Student: The target is a DUF4365 domain-containing protein from Rhizobium leguminosarum, with this sequence: MDVKSSQGTGNAALHYAAWQLSRKGWNVMLTARNSKGSDLFCSNDAETIMFGVQSKGLTKRDPVGLGTNLHNLRSDWWIITIKAKTDAPICYIMTLNEVKELCHHSDPTKSRNGVSSIWLQPAGYDQPQFKEAWHRFETLK

The starting minibinder is: NEELEKEIREKIKKLQKKFGKRIVRRMIRSFINNEEDSGGDLEDILDFLIHVEDYSRDNPEELRKDIEEDLEDDEEEEEEEEEEEEEEQ

All structures and binding outcomes here are computed predictions rather than measurements.

What happens with the binder mutations His51Ser/Asp70Asn?

Tutor: His51, on helix 3, rests against the target's His104, Trp119 and Gln121, hydrogen-bonding to the last. Asp70, on helix 4, touches target Lys60 near Asp62. The modelled interface improves, making this the running best. The binder shifts: Ser51 makes only glancing contacts, while Asn70 hydrogen-bonds to target Asp62 and the Arg61 backbone. Binder Leu4 and Glu7 also reach target Arg112. Removing repulsion from Asp62 may help, but neither mutation is tested alone.

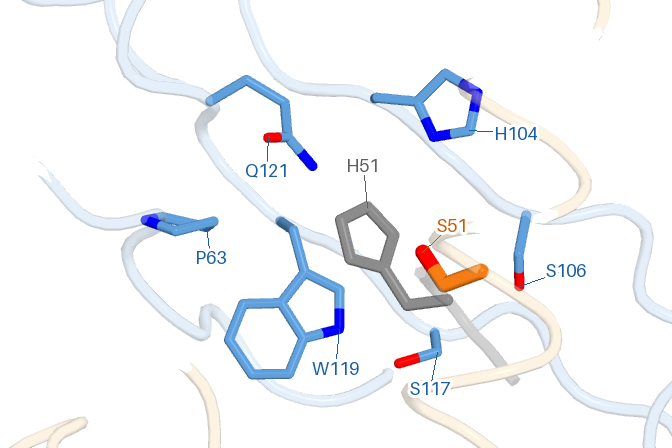
His51Ser near target His104, Trp119 and Gln121, with the old side chain gray, the new one orange and target residues blue. Dashes in these pictures mark polar contacts in a single prediction; the text counts only contacts that most of the models share.

Student: What about Leu4Gln?

Tutor: Leu4, on helix 1, lies against target Arg112. The predicted effect is negative, and no reliable pose emerges. Leucine may suit the arginine's hydrocarbon stem better than a polar amide does.

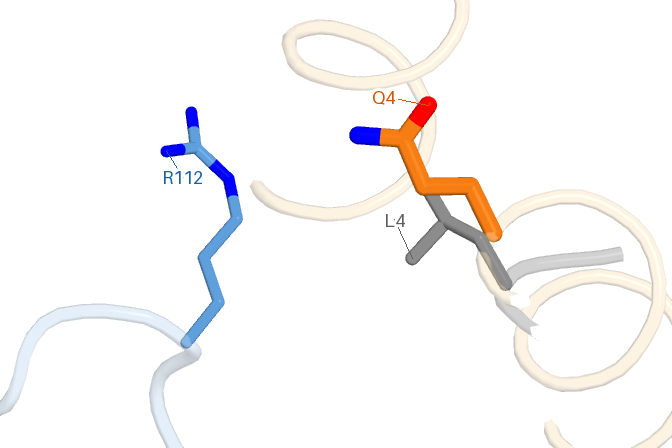
Leu4Gln beside target Arg112.

Student: And Asn34Asp, on helix 2?

Tutor: Asn34 touches the target's Trp119 and hydrogen-bonds to its Pro63 backbone. The mutation is predicted to impair binding. In a shifted pose, Asp34 meets target Leu58 and the Thr59 backbone but sits near Asp62, which loses its contacts with binder Arg26 and Ser30. Repulsion between the carboxylates is a likely cause.

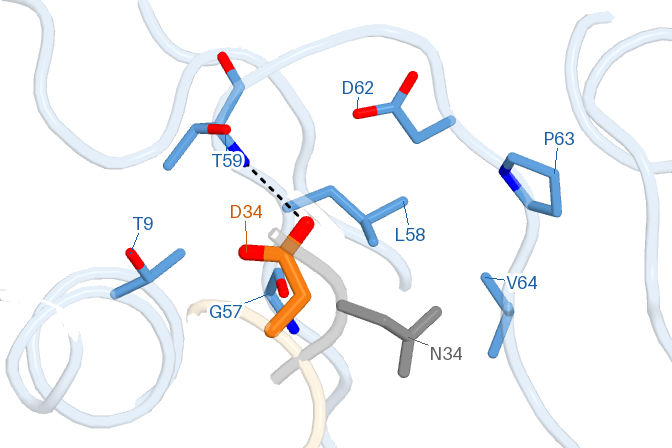
Asn34Asp with target Leu58, Thr59, Asp62 and Pro63.

Student: How does Arg57Ser fare?

Tutor: Arg57, on helix 3, is close to another positive charge, target Lys110. The modelled interface deteriorates, and the binder's placement becomes uncertain. The contacts do not explain why removing an apparent repulsion hurts.

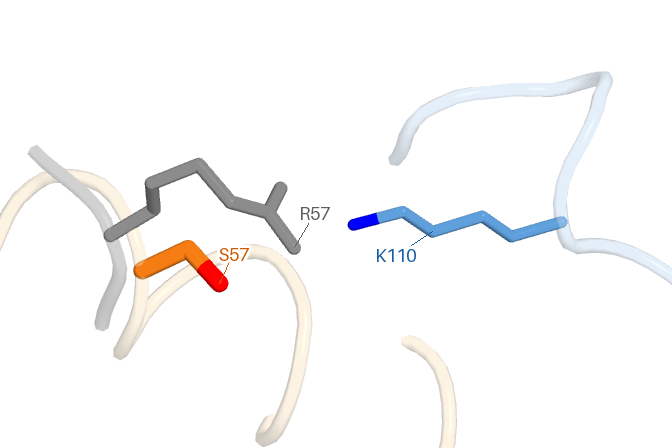
Arg57Ser near target Lys110.

Student: What does Tyr55Phe do?

Tutor: Tyr55, also on helix 3, leans on target His104 and Gln121. The mutation is predicted to be strongly deleterious and leaves no dependable pose. Only the hydroxyl is removed, so it probably matters beside these polar residues, although no specific hydrogen bond is evident.

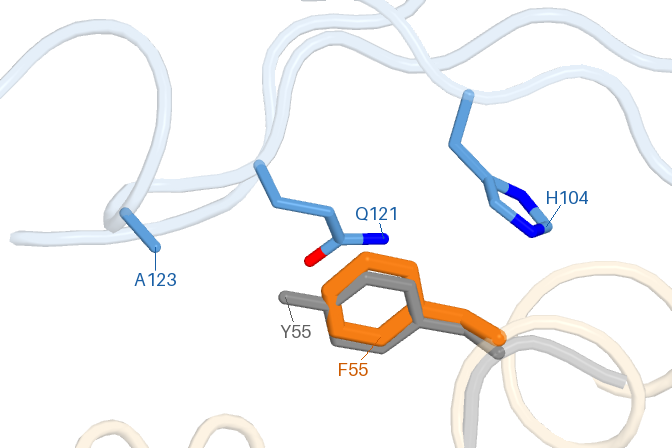
Tyr55Phe with target His104, Gln121 and Ala123.

Student: And Asn33Asp?

Tutor: Asn33, on helix 2, only grazes target Leu58, Thr59 and Asp62. This is predicted to be neutral, so the running best stands. Asp33 remains peripheral, brushing target Ser6 and Thr59. Binder Asp37 gains a salt bridge to target Lys56 while binder Asn34 loses its hydrogen bond, changes that may offset each other.

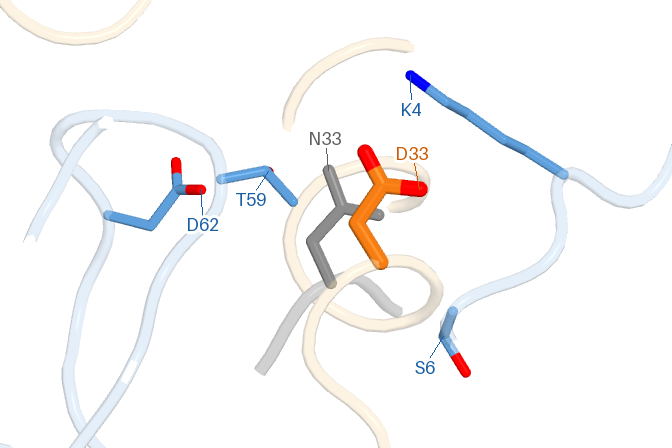
Asn33Asp near target Ser6, Thr59 and Asp62.

Student: What about the variant Glu35His/Phe48Leu?

Tutor: Glu35, in a loop, skims target Gly10 and Gly57, and Phe48, on helix 3, sits against target Trp119. The predicted effect is negative, with no trustworthy pose. Lost aromatic packing is plausible, but either mutation could be responsible.

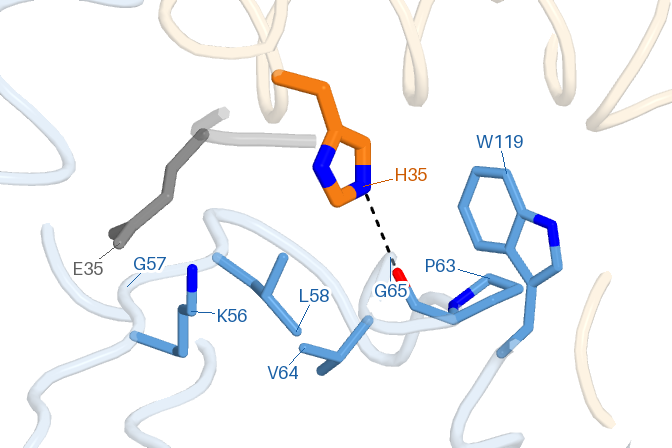
Glu35His with target Lys56, Gly57, Leu58 and Trp119.

Student: How about Tyr55Ser?

Tutor: This replaces the ring lying against target His104 and Gln121. The modelled interface deteriorates sharply, and the binder cannot be placed with confidence. Since neither phenylalanine nor serine substitutes, the site seems to need ring and hydroxyl together.

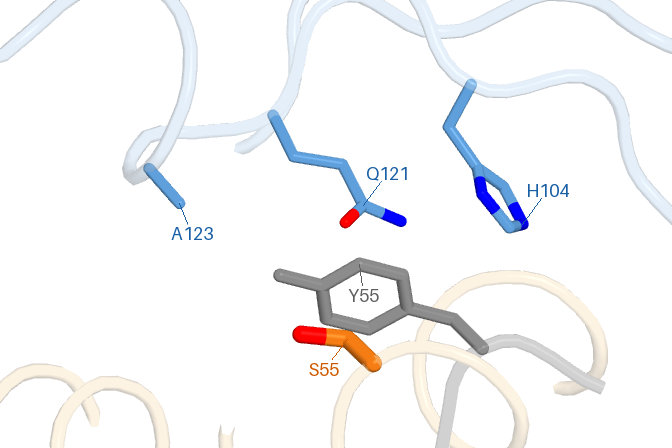
Tyr55Ser with target His104, Gln121 and Ala123.

Student: What follows from reversing a charge with Glu36Lys?

Tutor: Loop residue Glu36 forms a salt bridge with target Lys56. The reversal is predicted to impair binding. Lys36 merely brushes target Gly10, so the lost charge pair is the likely cost.

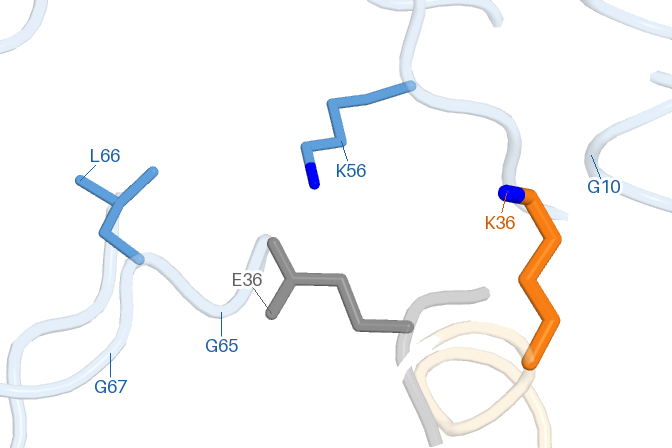
Glu36Lys near target Gly10 and Lys56.

Student: And Glu35Leu, next door?

Tutor: Glu35 has just those faint contacts with target Gly10 and Gly57. The mutation is predicted to be deleterious. Leu35 finds no lasting partner, perhaps because no hydrophobic pocket is within reach.

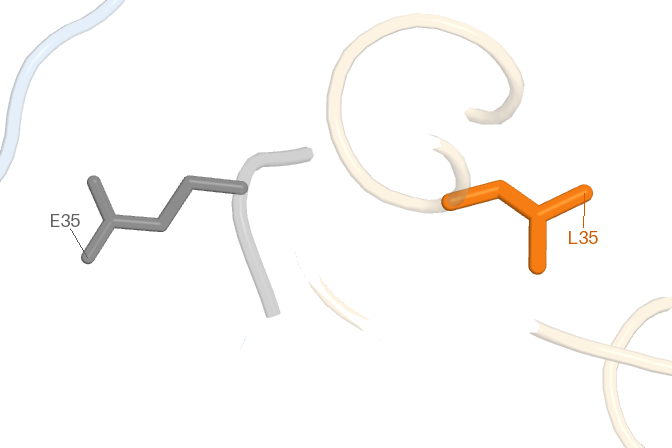
Glu35Leu, with the old binder overlaid on the new pose and no target residue near enough to draw.

Student: What does Glu62Gln do?

Tutor: The binder's Glu62, on helix 4, lightly touches target Ala123. The predicted effect is positive, and this variant becomes the running best. Gln62 settles against Ala123, possibly because a neutral amide is easier than a charge to place beside a methyl group. Binder Glu43 also gains a hydrogen bond to target Asn113, and binder Glu77 a salt bridge to target Lys60.

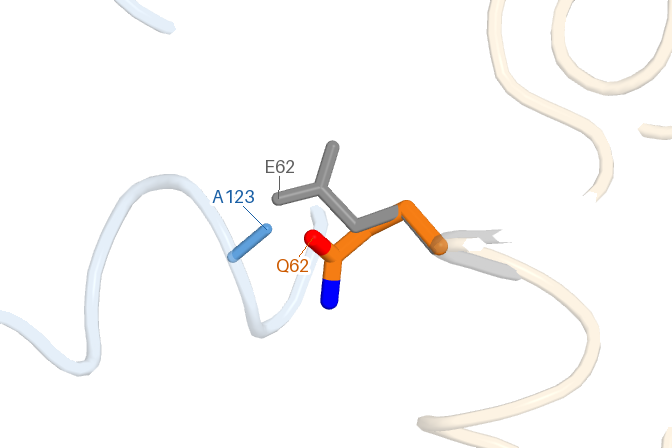
Glu62Gln beside target Ala123.

Student: How does Arg57Thr compare?

Tutor: Arg57 still sits near target Lys110. The modelled interface deteriorates. Thr57 makes no consistent contact, the new Glu43 and Glu77 interactions disappear, and binder Asp54 lies near the like-charged target Asp107. Given the serine result too, arginine may help balance nearby acidic groups, though that is speculative.

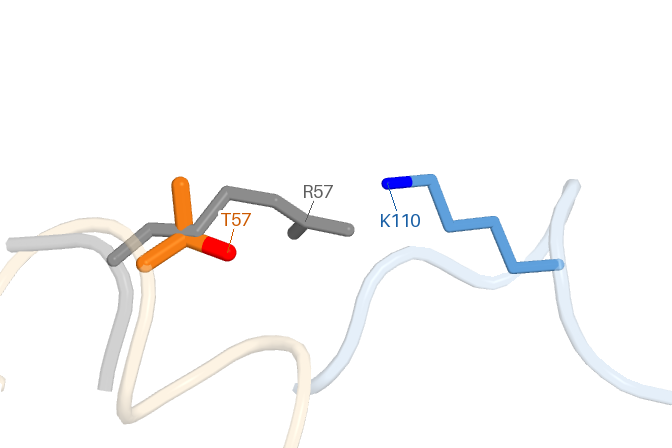
Arg57Thr near target Lys110.

Student: What about Ser30Asn?

Tutor: Ser30, on helix 2, touches and hydrogen-bonds to target Asp62. The mutation is predicted to impair binding. Asn30 contacts target Asp62 and Pro63 without that bond, suggesting that the short hydroxyl fits the spacing better.

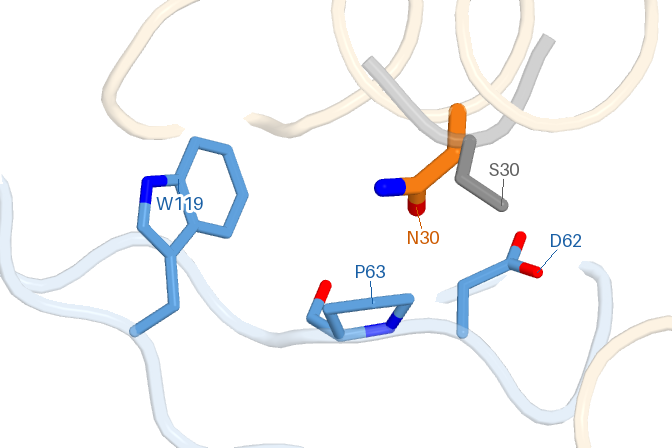
Ser30Asn with target Asp62, Pro63 and Trp119.

Student: And Asn33Glu?

Tutor: In the running best, Asn33 hardly reaches target Thr59 and Asp62. This mutation is predicted to be beneficial and is carried forward. Glu33 hydrogen-bonds to Thr59, and binder Asn34 moves from target Pro63 and Trp119 to Leu58 and the Thr59 backbone. Because aspartate is neutral here, reach probably matters more than charge. The gains apparently outweigh Glu33's proximity to Asp62 and the loss of binder Arg26's salt bridge to that residue.

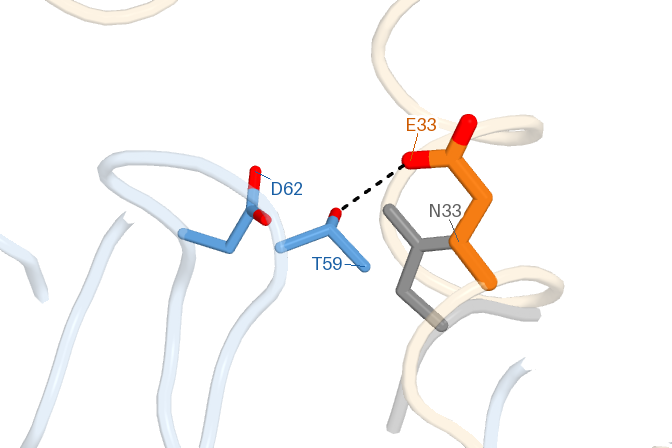
Asn33Glu beside target Thr59 and Asp62.

Student: What happens with Glu33Tyr?

Tutor: Glu33 holds that hydrogen bond to target Thr59, close to Asp62. Here the predicted effect is negative. Tyr33 lies against target Ser5 and Lys60, and both it and binder Asn34 lack their hydrogen bonds to Thr59. The added packing seems a poor exchange for them.

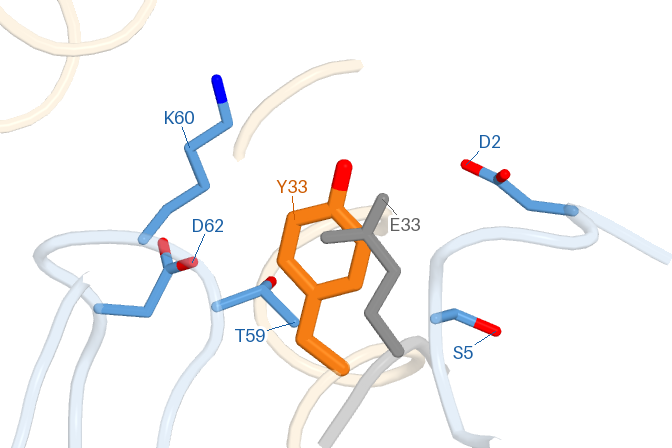
Glu33Tyr with target Ser5, Thr59, Lys60 and Asp62.

Student: How about Val52Glu?

Tutor: Val52, on helix 3, has no regular partner on the target. The mutation is predicted to improve binding and joins the running best. Glu52 hydrogen-bonds to target Gln121, so a longer, polar side chain probably helps by reaching an amide that valine cannot engage.

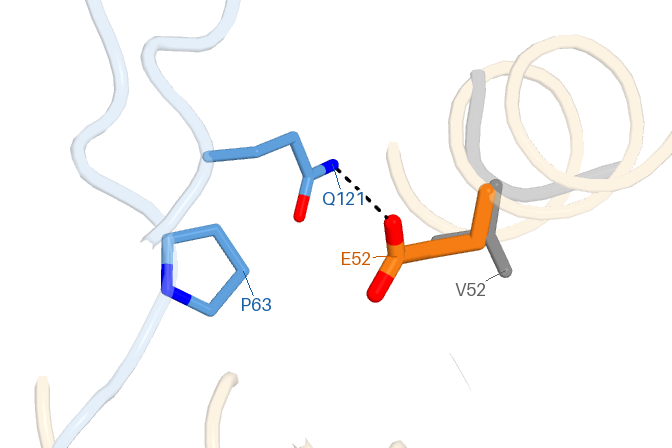
Val52Glu near target Pro63 and Gln121.

Student: And Ile23Val?

Tutor: Ile23, on helix 2, makes no sustained contact with the target. The change is predicted to be neutral and is not kept. Val23 also stays clear, which may explain the indifference, even though binder Arg26 and Glu81 gain salt bridges to target Asp62 and Lys4, respectively.

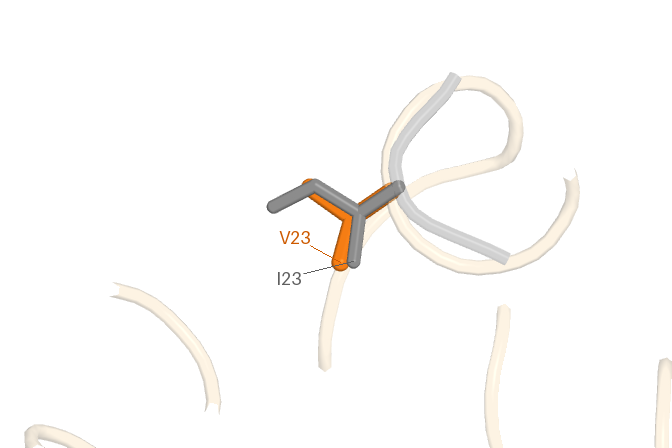
Ile23Val, with no target residue near enough to draw.

Student: Which design is best overall?

Tutor: The one carrying Asn33Glu/His51Ser/Val52Glu/Glu62Gln/Asp70Asn. Its interface is confidently modelled and predicted to be far better than the starting one: NEELEKEIREKIKKLQKKFGKRIVRRMIRSFIENEEDSGGDLEDILDFLISEEDYSRDNPEQLRKDIEENLEDDEEEEEEEEEEEEEEQ

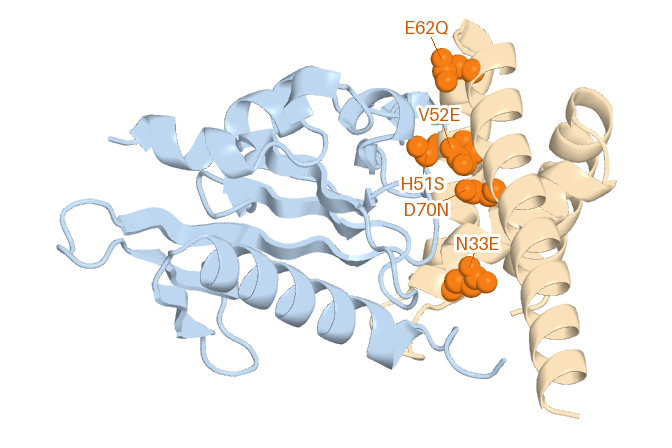
The final complex, with the target pale blue, the binder pale orange and the mutated side chains as orange spheres.

Student: So what does this target want from a binder?

Tutor: On helix 3, the predictions favor tyrosine at 55 against target His104 and Gln121, with a hydrogen-bond acceptor at 52 also reaching Gln121. They favor keeping Arg57, and possibly the aromatic Phe48, which joins binder Phe31 on target Trp119. Helix 1 does better with nonpolar Leu4 against target Arg112.

The target's loop from Leu58 to Pro63 appears to want well-spaced hydrogen bonds: a small hydroxyl at binder position 30, a long glutamate at 33, and neutral amides at 34 and probably 70, though Asn70 arrives only together with Ser51. Acidic residues along helix 4 pair with target Lys60 and Arg61, while the binder's neutral Gln62 suits target Ala123.

The predictions argue most strongly against replacing Tyr55. They also disfavor asparagine at 30, tyrosine in place of glutamate at 33, aspartate at 34, leucine at 35 and a positive charge at 36.